# A nanobody against a HicB family antitoxin

The target was a type II toxin-antitoxin system HicB family antitoxin, possibly a single domain of it.

Target sequence: MKLTVDIHKGEKFFIARVPELGVTTQGKTRQEAKKNLKEAVQLHLESMVEYMIEKGNVKFSNNRVISLSK

Starting nanobody, numbered sequentially along the chain: QVQLVESVGGLVQPGDSLRLSCAASGPDLIILLTAWFRQVPGKEREFVSHIFGSGKAGYADSVEGRFTISRDSAKRTVYLQMNTLAPEDTAAYYCAALAVLFDDGTVDEPYLSWGQGTLVTVSS

Predicted complex (target, then binder):
Amino acid sequence: MKLTVDIHKGEKFFIARVPELGVTTQGKTRQEAKKNLKEAVQLHLESMVEYMIEKGNVKFSNNRVISLSK
Amino acid sequence: QVQLVESVGGLVQPGDSLRLSCAASGPDLIILLTAWFRQVPGKEREFVSHIFGSGKAGYADSVEGRFTISRDSAKRTVYLQMNTLAPEDTAAYYCAALAVLFDDGTVDEPYLSWGQGTLVTVSS
């Protein structure tokens, strides 16, 4: 599954978002907004993976690897 | 694709220490976590430790207190400090990274990449 990256210019700033994750950032330039989005996506995905490990939905003990698709 | 290069392992005595490294190279992408696994021939690959980009780490019960995982984001390198080594720690050690390709139009599904493995032998 691929998530959507949407970057557009608002009134003062470029707005960058991944709607499926509910993540929105901004920047003075398109590149700055994208950089901020990358950092926010990383934090969000790390939190999801950490939660999955805590719940036991991800197991490392038997050489199996999860996909972050639903 | 991210490429992982592990340090050379070694032959050590019981009680010795050894530090492994795992250096990531490749395109600009997100690495969510890096992990170490080990495998004794004829057995399944066993989880050893992991570390997130945030620095949060976890350990298998068998190594907790003796091994320490750490990262140097500037070098894109993860280390495994192995102290108080015992013959039971003899194995091929593999690093693995869970990575996400971040492209202008999409964020791709995470994938796992593996290093080539490095042998650690603790003499009896």

All structures and binding effects described here are computed predictions, and none was measured experimentally.

## CDR3 and CDR1 near target Val5 and Lys38

The first trial made the replacement Gly105Ser in the nanobody's CDR3, and computed binding went up. The glycine had formed a main-chain hydrogen bond with the backbone of target Val5, and serine kept it without adding a contact. Since serine allows fewer backbone conformations than glycine, it may have helped hold the loop in its bound shape. This design became the running best.

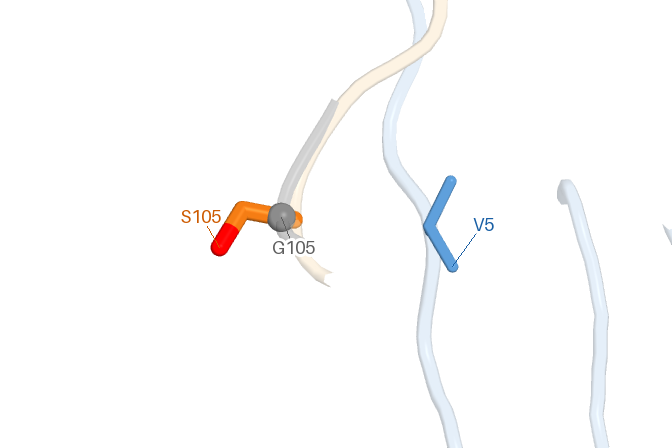
Gly105Ser beside target Val5, with the old side chain in gray, the new one in orange and target residues in blue. These views use one predicted model apiece and draw its polar contacts as dashes; the description keeps to bonds found in a majority of the models.

Ile30Tyr, in CDR1, was predicted to destabilize the complex and was dropped. Like isoleucine, tyrosine lay against Lys38 and Gln42 on a target helix. The differences appeared in CDR3: binder Phe102 gained target Val5 but lost Lys34, while binder Asp104 lost its salt bridge to target Arg30 and its packing against Lys34. The larger ring may have disturbed how the neighboring loop sat.

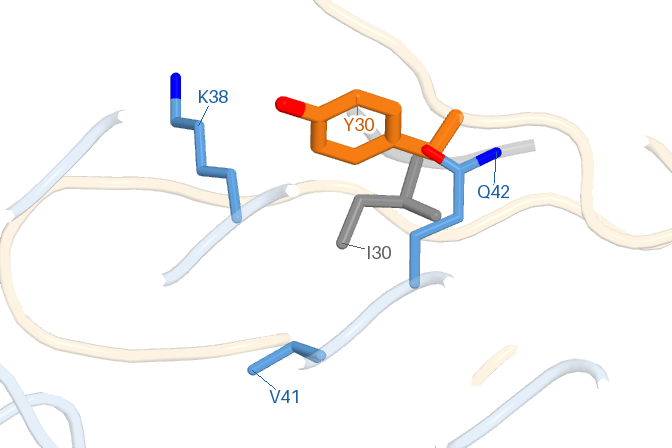
Ile30Tyr with target Lys38, Val41 and Gln42.

Next door, Leu29Ile left computed binding about the same, and leucine stayed. Both residues hydrogen-bonded to target Lys38 through their main chain, an interaction that need not depend on side-chain branching. Binder Phe52 lost contact with target Glu46, at no evident cost.

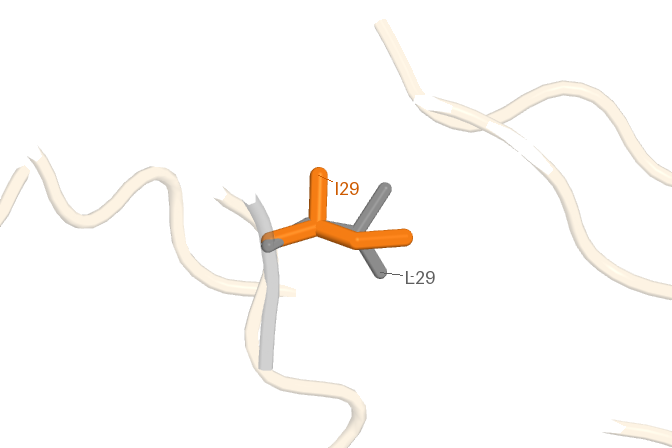
Leu29Ile, with no target residue near enough to be drawn.

With Asp103Thr in CDR3, the nanobody was a better predicted binder, and the replacement was carried forward. Aspartate and threonine both only grazed target Val5 and Lys34, so the contacts did not explain the gain. Removing a charge beside binder Asp104, or stiffening the loop with a β-branched residue, could have contributed.

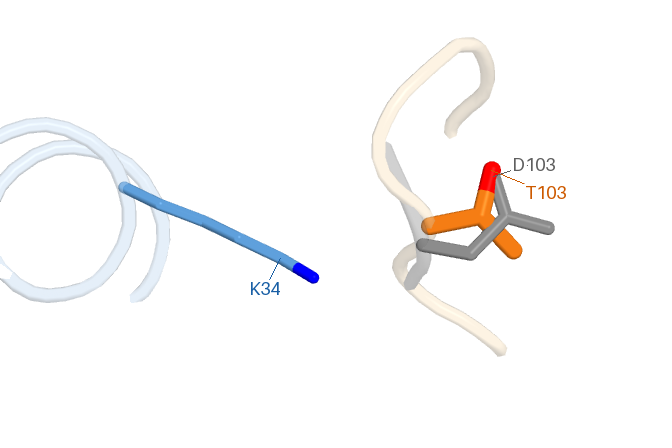
Asp103Thr near target Lys34.

## CDR2 and CDR1 along the target's helical face

Ala57Thr in CDR2 made no appreciable difference to computed binding and was not kept. Neither residue made lasting contact with the target, so the added hydroxyl and methyl groups apparently had nothing there to engage.

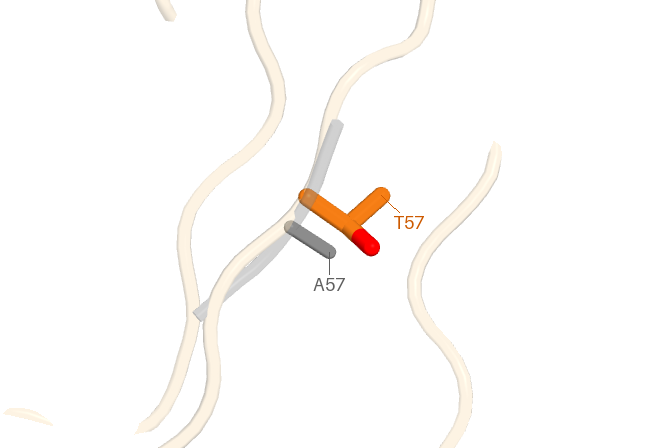
Ala57Thr, with no target residue within drawing range.

Computed binding went down with Leu32Phe in CDR1. Leucine had rested against target Leu45 and Glu46, and phenylalanine kept those contacts while also reaching Val49. However, binder Val107 lost its contact with target Val41. A rigid ring may have fitted this stretch of helix less well, even though it touched more of it, and the running best retained leucine.

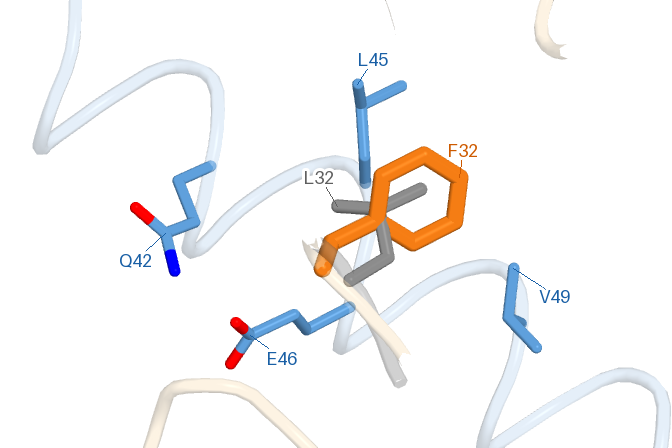
Leu32Phe with target Gln42, Leu45, Glu46 and Val49.

The CDR2 replacement Lys56Ile was predicted to leave the stability of the complex essentially unchanged. Isoleucine still lay against target Glu50 but could not form the lysine's salt bridge, and binder Leu32 picked up target Gln42. Ion pairs near solvent often contribute little because water competes for both charges, which may have been the case here. Lys56 remained.

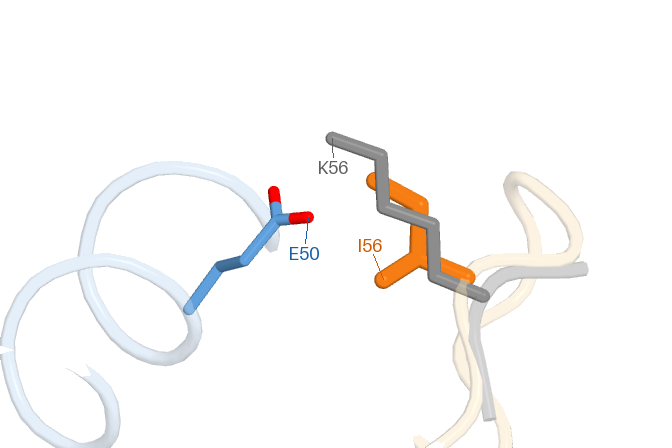
Lys56Ile beside target Glu50.

Leu32Asn gave a poorer predicted binder and was set aside. Asparagine exchanged the leucine's packing against target Leu45 and Glu46 for a hydrogen bond to the Leu45 backbone. In CDR2, Ser54 gained a hydrogen bond to target Glu46 while Gly53 lost its own. Together with the phenylalanine result, this suggested that position 32 suited a medium-sized aliphatic side chain, whose nonpolar contact an amide could not make up for.

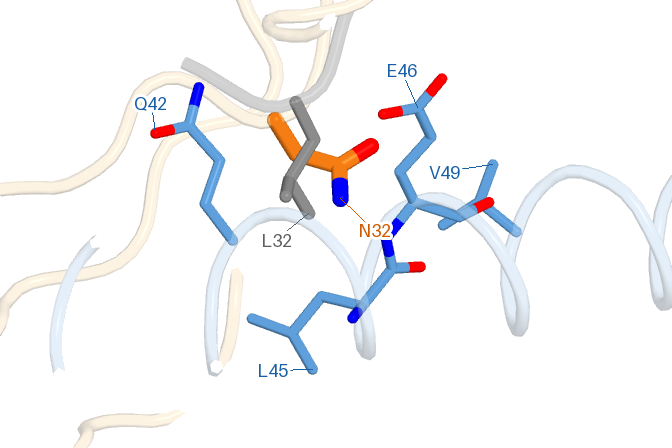
Leu32Asn with target Gln42, Leu45, Glu46 and Val49.

## Around target Lys38 and Val49

The next trial combined Asp28Gly in CDR1 with Asp108Ser in CDR3, and the pair was predicted to stabilize the complex. Asp28 had formed a salt bridge with target Lys38 and Asp108 had leaned against target Lys2, whereas the new residues only brushed those lysines. Along the helix, binder Leu32 moved from target Glu46 to Val49, Ser54 gained a hydrogen bond to target Glu50, and Phe52 and Gly53 lost their contacts with target Val49 and Glu46, respectively.

Giving up acidic residues beside lysines might seem unhelpful, but it may have let the loops settle differently. Neither replacement could be credited alone, and both entered the running best.

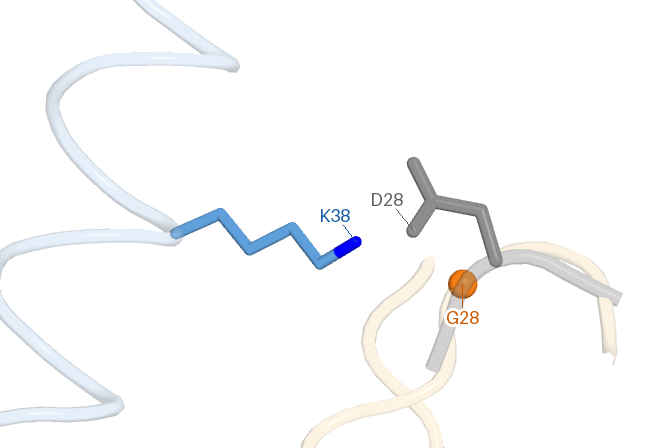
Asp28Gly near target Lys38.

Gly28Val then sent computed binding down, so glycine stayed. Valine lost even the glycine's glancing contact with target Lys38, and binder Leu29 lost its main-chain hydrogen bond to that lysine. Binder Leu32 slipped from target Val49 back to Glu46, while Phe52 traded target Ile53 for Glu46 and Val49. A β-branched residue may have hindered a CDR1 conformation that glycine allowed.

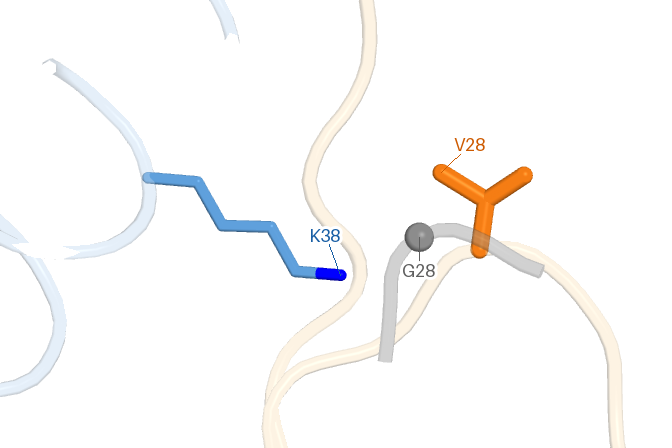
Gly28Val near target Lys38.

Leu98Arg in CDR3 was predicted to destabilize the complex and was not carried forward. Leucine had nestled against target Val49 and Leu68, bridging the helical face and the C-terminal loop. Arginine gave up both for a hydrogen bond to the backbone of target Ile66, probably too little to repay the lost packing and the cost of bringing a charge into nonpolar surroundings.

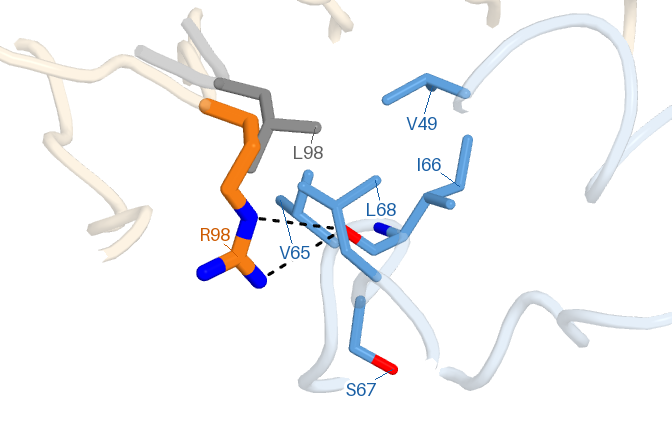
Leu98Arg with target Val49, Val65, Ile66, Ser67 and Leu68.

Ile30Asn in CDR1 together with Phe102Val in CDR3 produced a far poorer predicted binder, and both were discarded. Asparagine swapped the isoleucine's packing for hydrogen bonds to target Gln42 and the backbone of Lys38. The phenylalanine had spanned target Val5, Lys34, Leu37 and Lys38, whereas valine reached only Lys38. Binder Leu29 also lost its bond to that lysine, and Leu32 and Phe52 shifted their contacts back along the helix. Stripping nonpolar surface from adjacent sites was a plausible cause, though the trial could not apportion the loss.

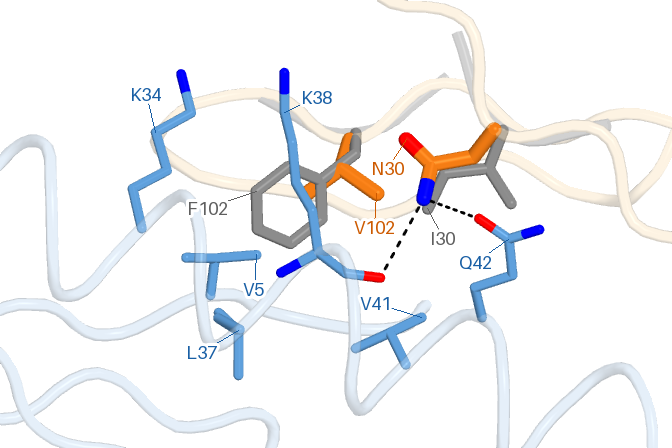
Phe102Val and Ile30Asn with target Val5, Lys34, Leu37, Lys38, Val41 and Gln42.

## The target's N-terminal segment and the CDR2 edge

When Ser54Thr in CDR2 was paired with Val107Leu in CDR3, computed binding went down. Leucine preserved the valine's backbone pairing with target Leu3 and its packing against Leu3 and Val41. Threonine lost the serine's hydrogen bond to target Glu50 and bonded through its main chain to Glu46 instead, as binder Gly53 now did too. Binder Lys56 lost a salt bridge to target Glu54, Leu29 lost its bond to target Lys38, and Leu32 moved from target Val49 to Glu46. Either replacement could have prompted this rearrangement, and neither was kept.

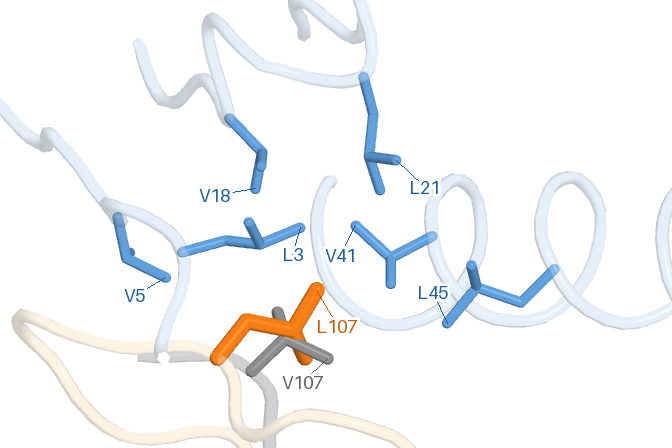
Val107Leu with target Leu3, Val5, Val18, Leu21, Val41 and Leu45.

Ser105Tyr was neither a better nor a poorer predicted binder than the running best, which kept its serine. The backbone hydrogen bond to target Val5 persisted, and the ring found no additional partner. That such different side chains performed alike fitted the idea that the earlier gain came from replacing a flexible glycine.

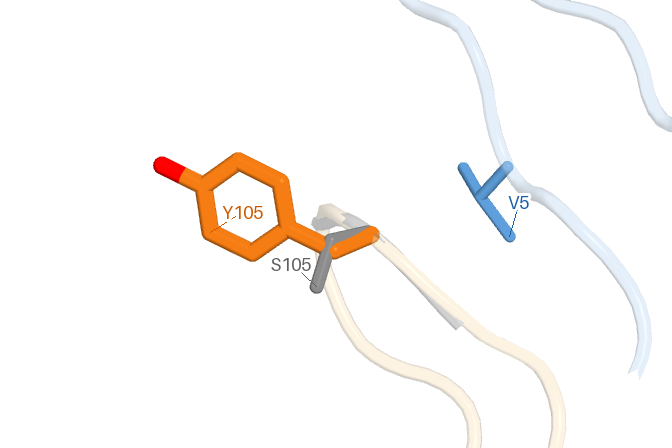
Ser105Tyr beside target Val5.

Computed binding also held roughly level with Thr106Gln in CDR3. Threonine had rested against target Lys2, while the longer glutamine only skimmed the stretch from Lys2 to Val5. Binder Phe47 lost contact with target Phe60, and Val100 with target Leu45. The neutral result suggested some latitude in this side chain, and threonine was retained.

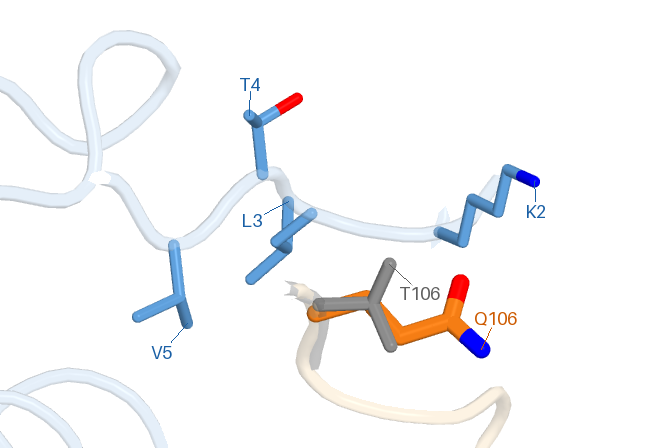
Thr106Gln with target Lys2, Leu3, Thr4 and Val5.

## Around target Phe60 and Val65

His50Arg in CDR2, combined with Ser108Asn in CDR3, was predicted to destabilize the complex. Histidine had sat against target Phe60, but arginine lost that contact and only grazed target Ile53. Asparagine made fuller contact with target Lys2 than serine had, while binder Thr106 lost its hold there. Binder Leu32 again moved from target Val49 to Glu46, and Lys56 came against target Glu50. A long, charged side chain may have been a poor substitute for a ring beside Phe60, but its effect was not isolated. Both replacements were dropped.

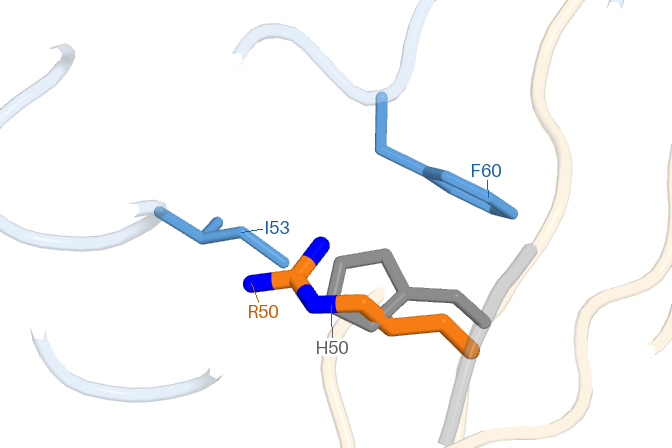
His50Arg with target Ile53 and Phe60.

Val100Thr and Leu112Phe, both in CDR3, together left computed binding about where it had been, and the running best stood. Threonine, similar in shape to valine but more polar, loosened the contact with target Leu45. Phenylalanine kept the leucine's contact with target Val65 and extended to Arg64. A small loss and a small gain may have cancelled, or both replacements may have been neutral.

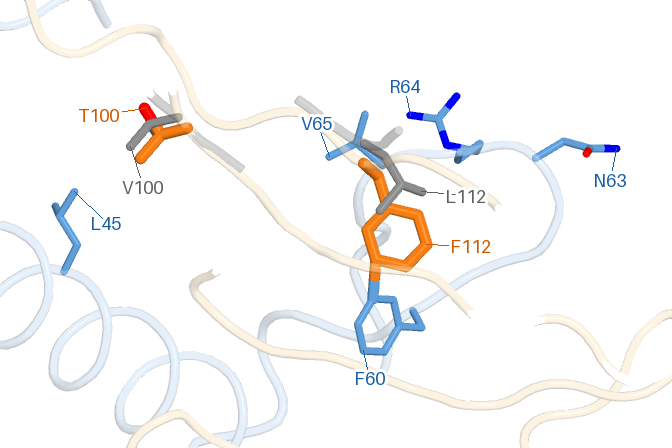
Leu112Phe and Val100Thr with target Leu45, Phe60, Asn63, Arg64 and Val65.

## The interface as a whole

The best design overall carried Asp28Gly, Asp103Thr, Gly105Ser and Asp108Ser. It was a far better predicted binder than the starting nanobody, although confidence in its modelled interface was only moderate.

Final sequence: QVQLVESVGGLVQPGDSLRLSCAASGPGLIILLTAWFRQVPGKEREFVSHIFGSGKAGYADSVEGRFTISRDSAKRTVYLQMNTLAPEDTAAYYCAALAVLFTDSTVSEPYLSWGQGTLVTVSS

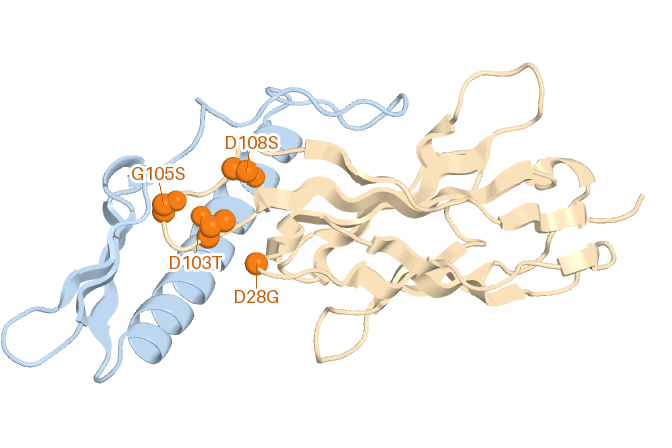
The whole final complex, with the target in pale blue, the binder in pale orange and side chains that differ from the start as orange spheres.

For this target, the predictions favored a CDR3 that paired with the N-terminal backbone, through binder position 105 at target Val5 and position 107 at target Leu3. Serine and tyrosine served equally at 105, and serine outperformed glycine. They also favored nonpolar cover along the target's helical surface: aromatic Phe102 across target Val5, Lys34, Leu37 and Lys38, and aliphatic Ile30, Leu32 and Leu98 over the stretch from target Lys38 to Val49. The case for Phe102 rested on its contacts and a paired replacement.

Target Phe60 was surrounded by binder Leu33, Ala35, Phe37, Phe47 and His50, a largely nonpolar and aromatic patch that went mostly untested. Charged contacts remained from binder Asp104 to target Arg30 and Lys34, and from Lys56 to target Glu54, but a nearby target lysine did not always call for an acid. The models preferred threonine at 103, and glycine at 28 together with serine at 108, over the original aspartates.

The predictions argued against aromatic rings at binder positions 30 and 32, valine at 28, and trading hydrophobic packing for a hydrogen bond, as asparagine did at 32 and arginine at 98.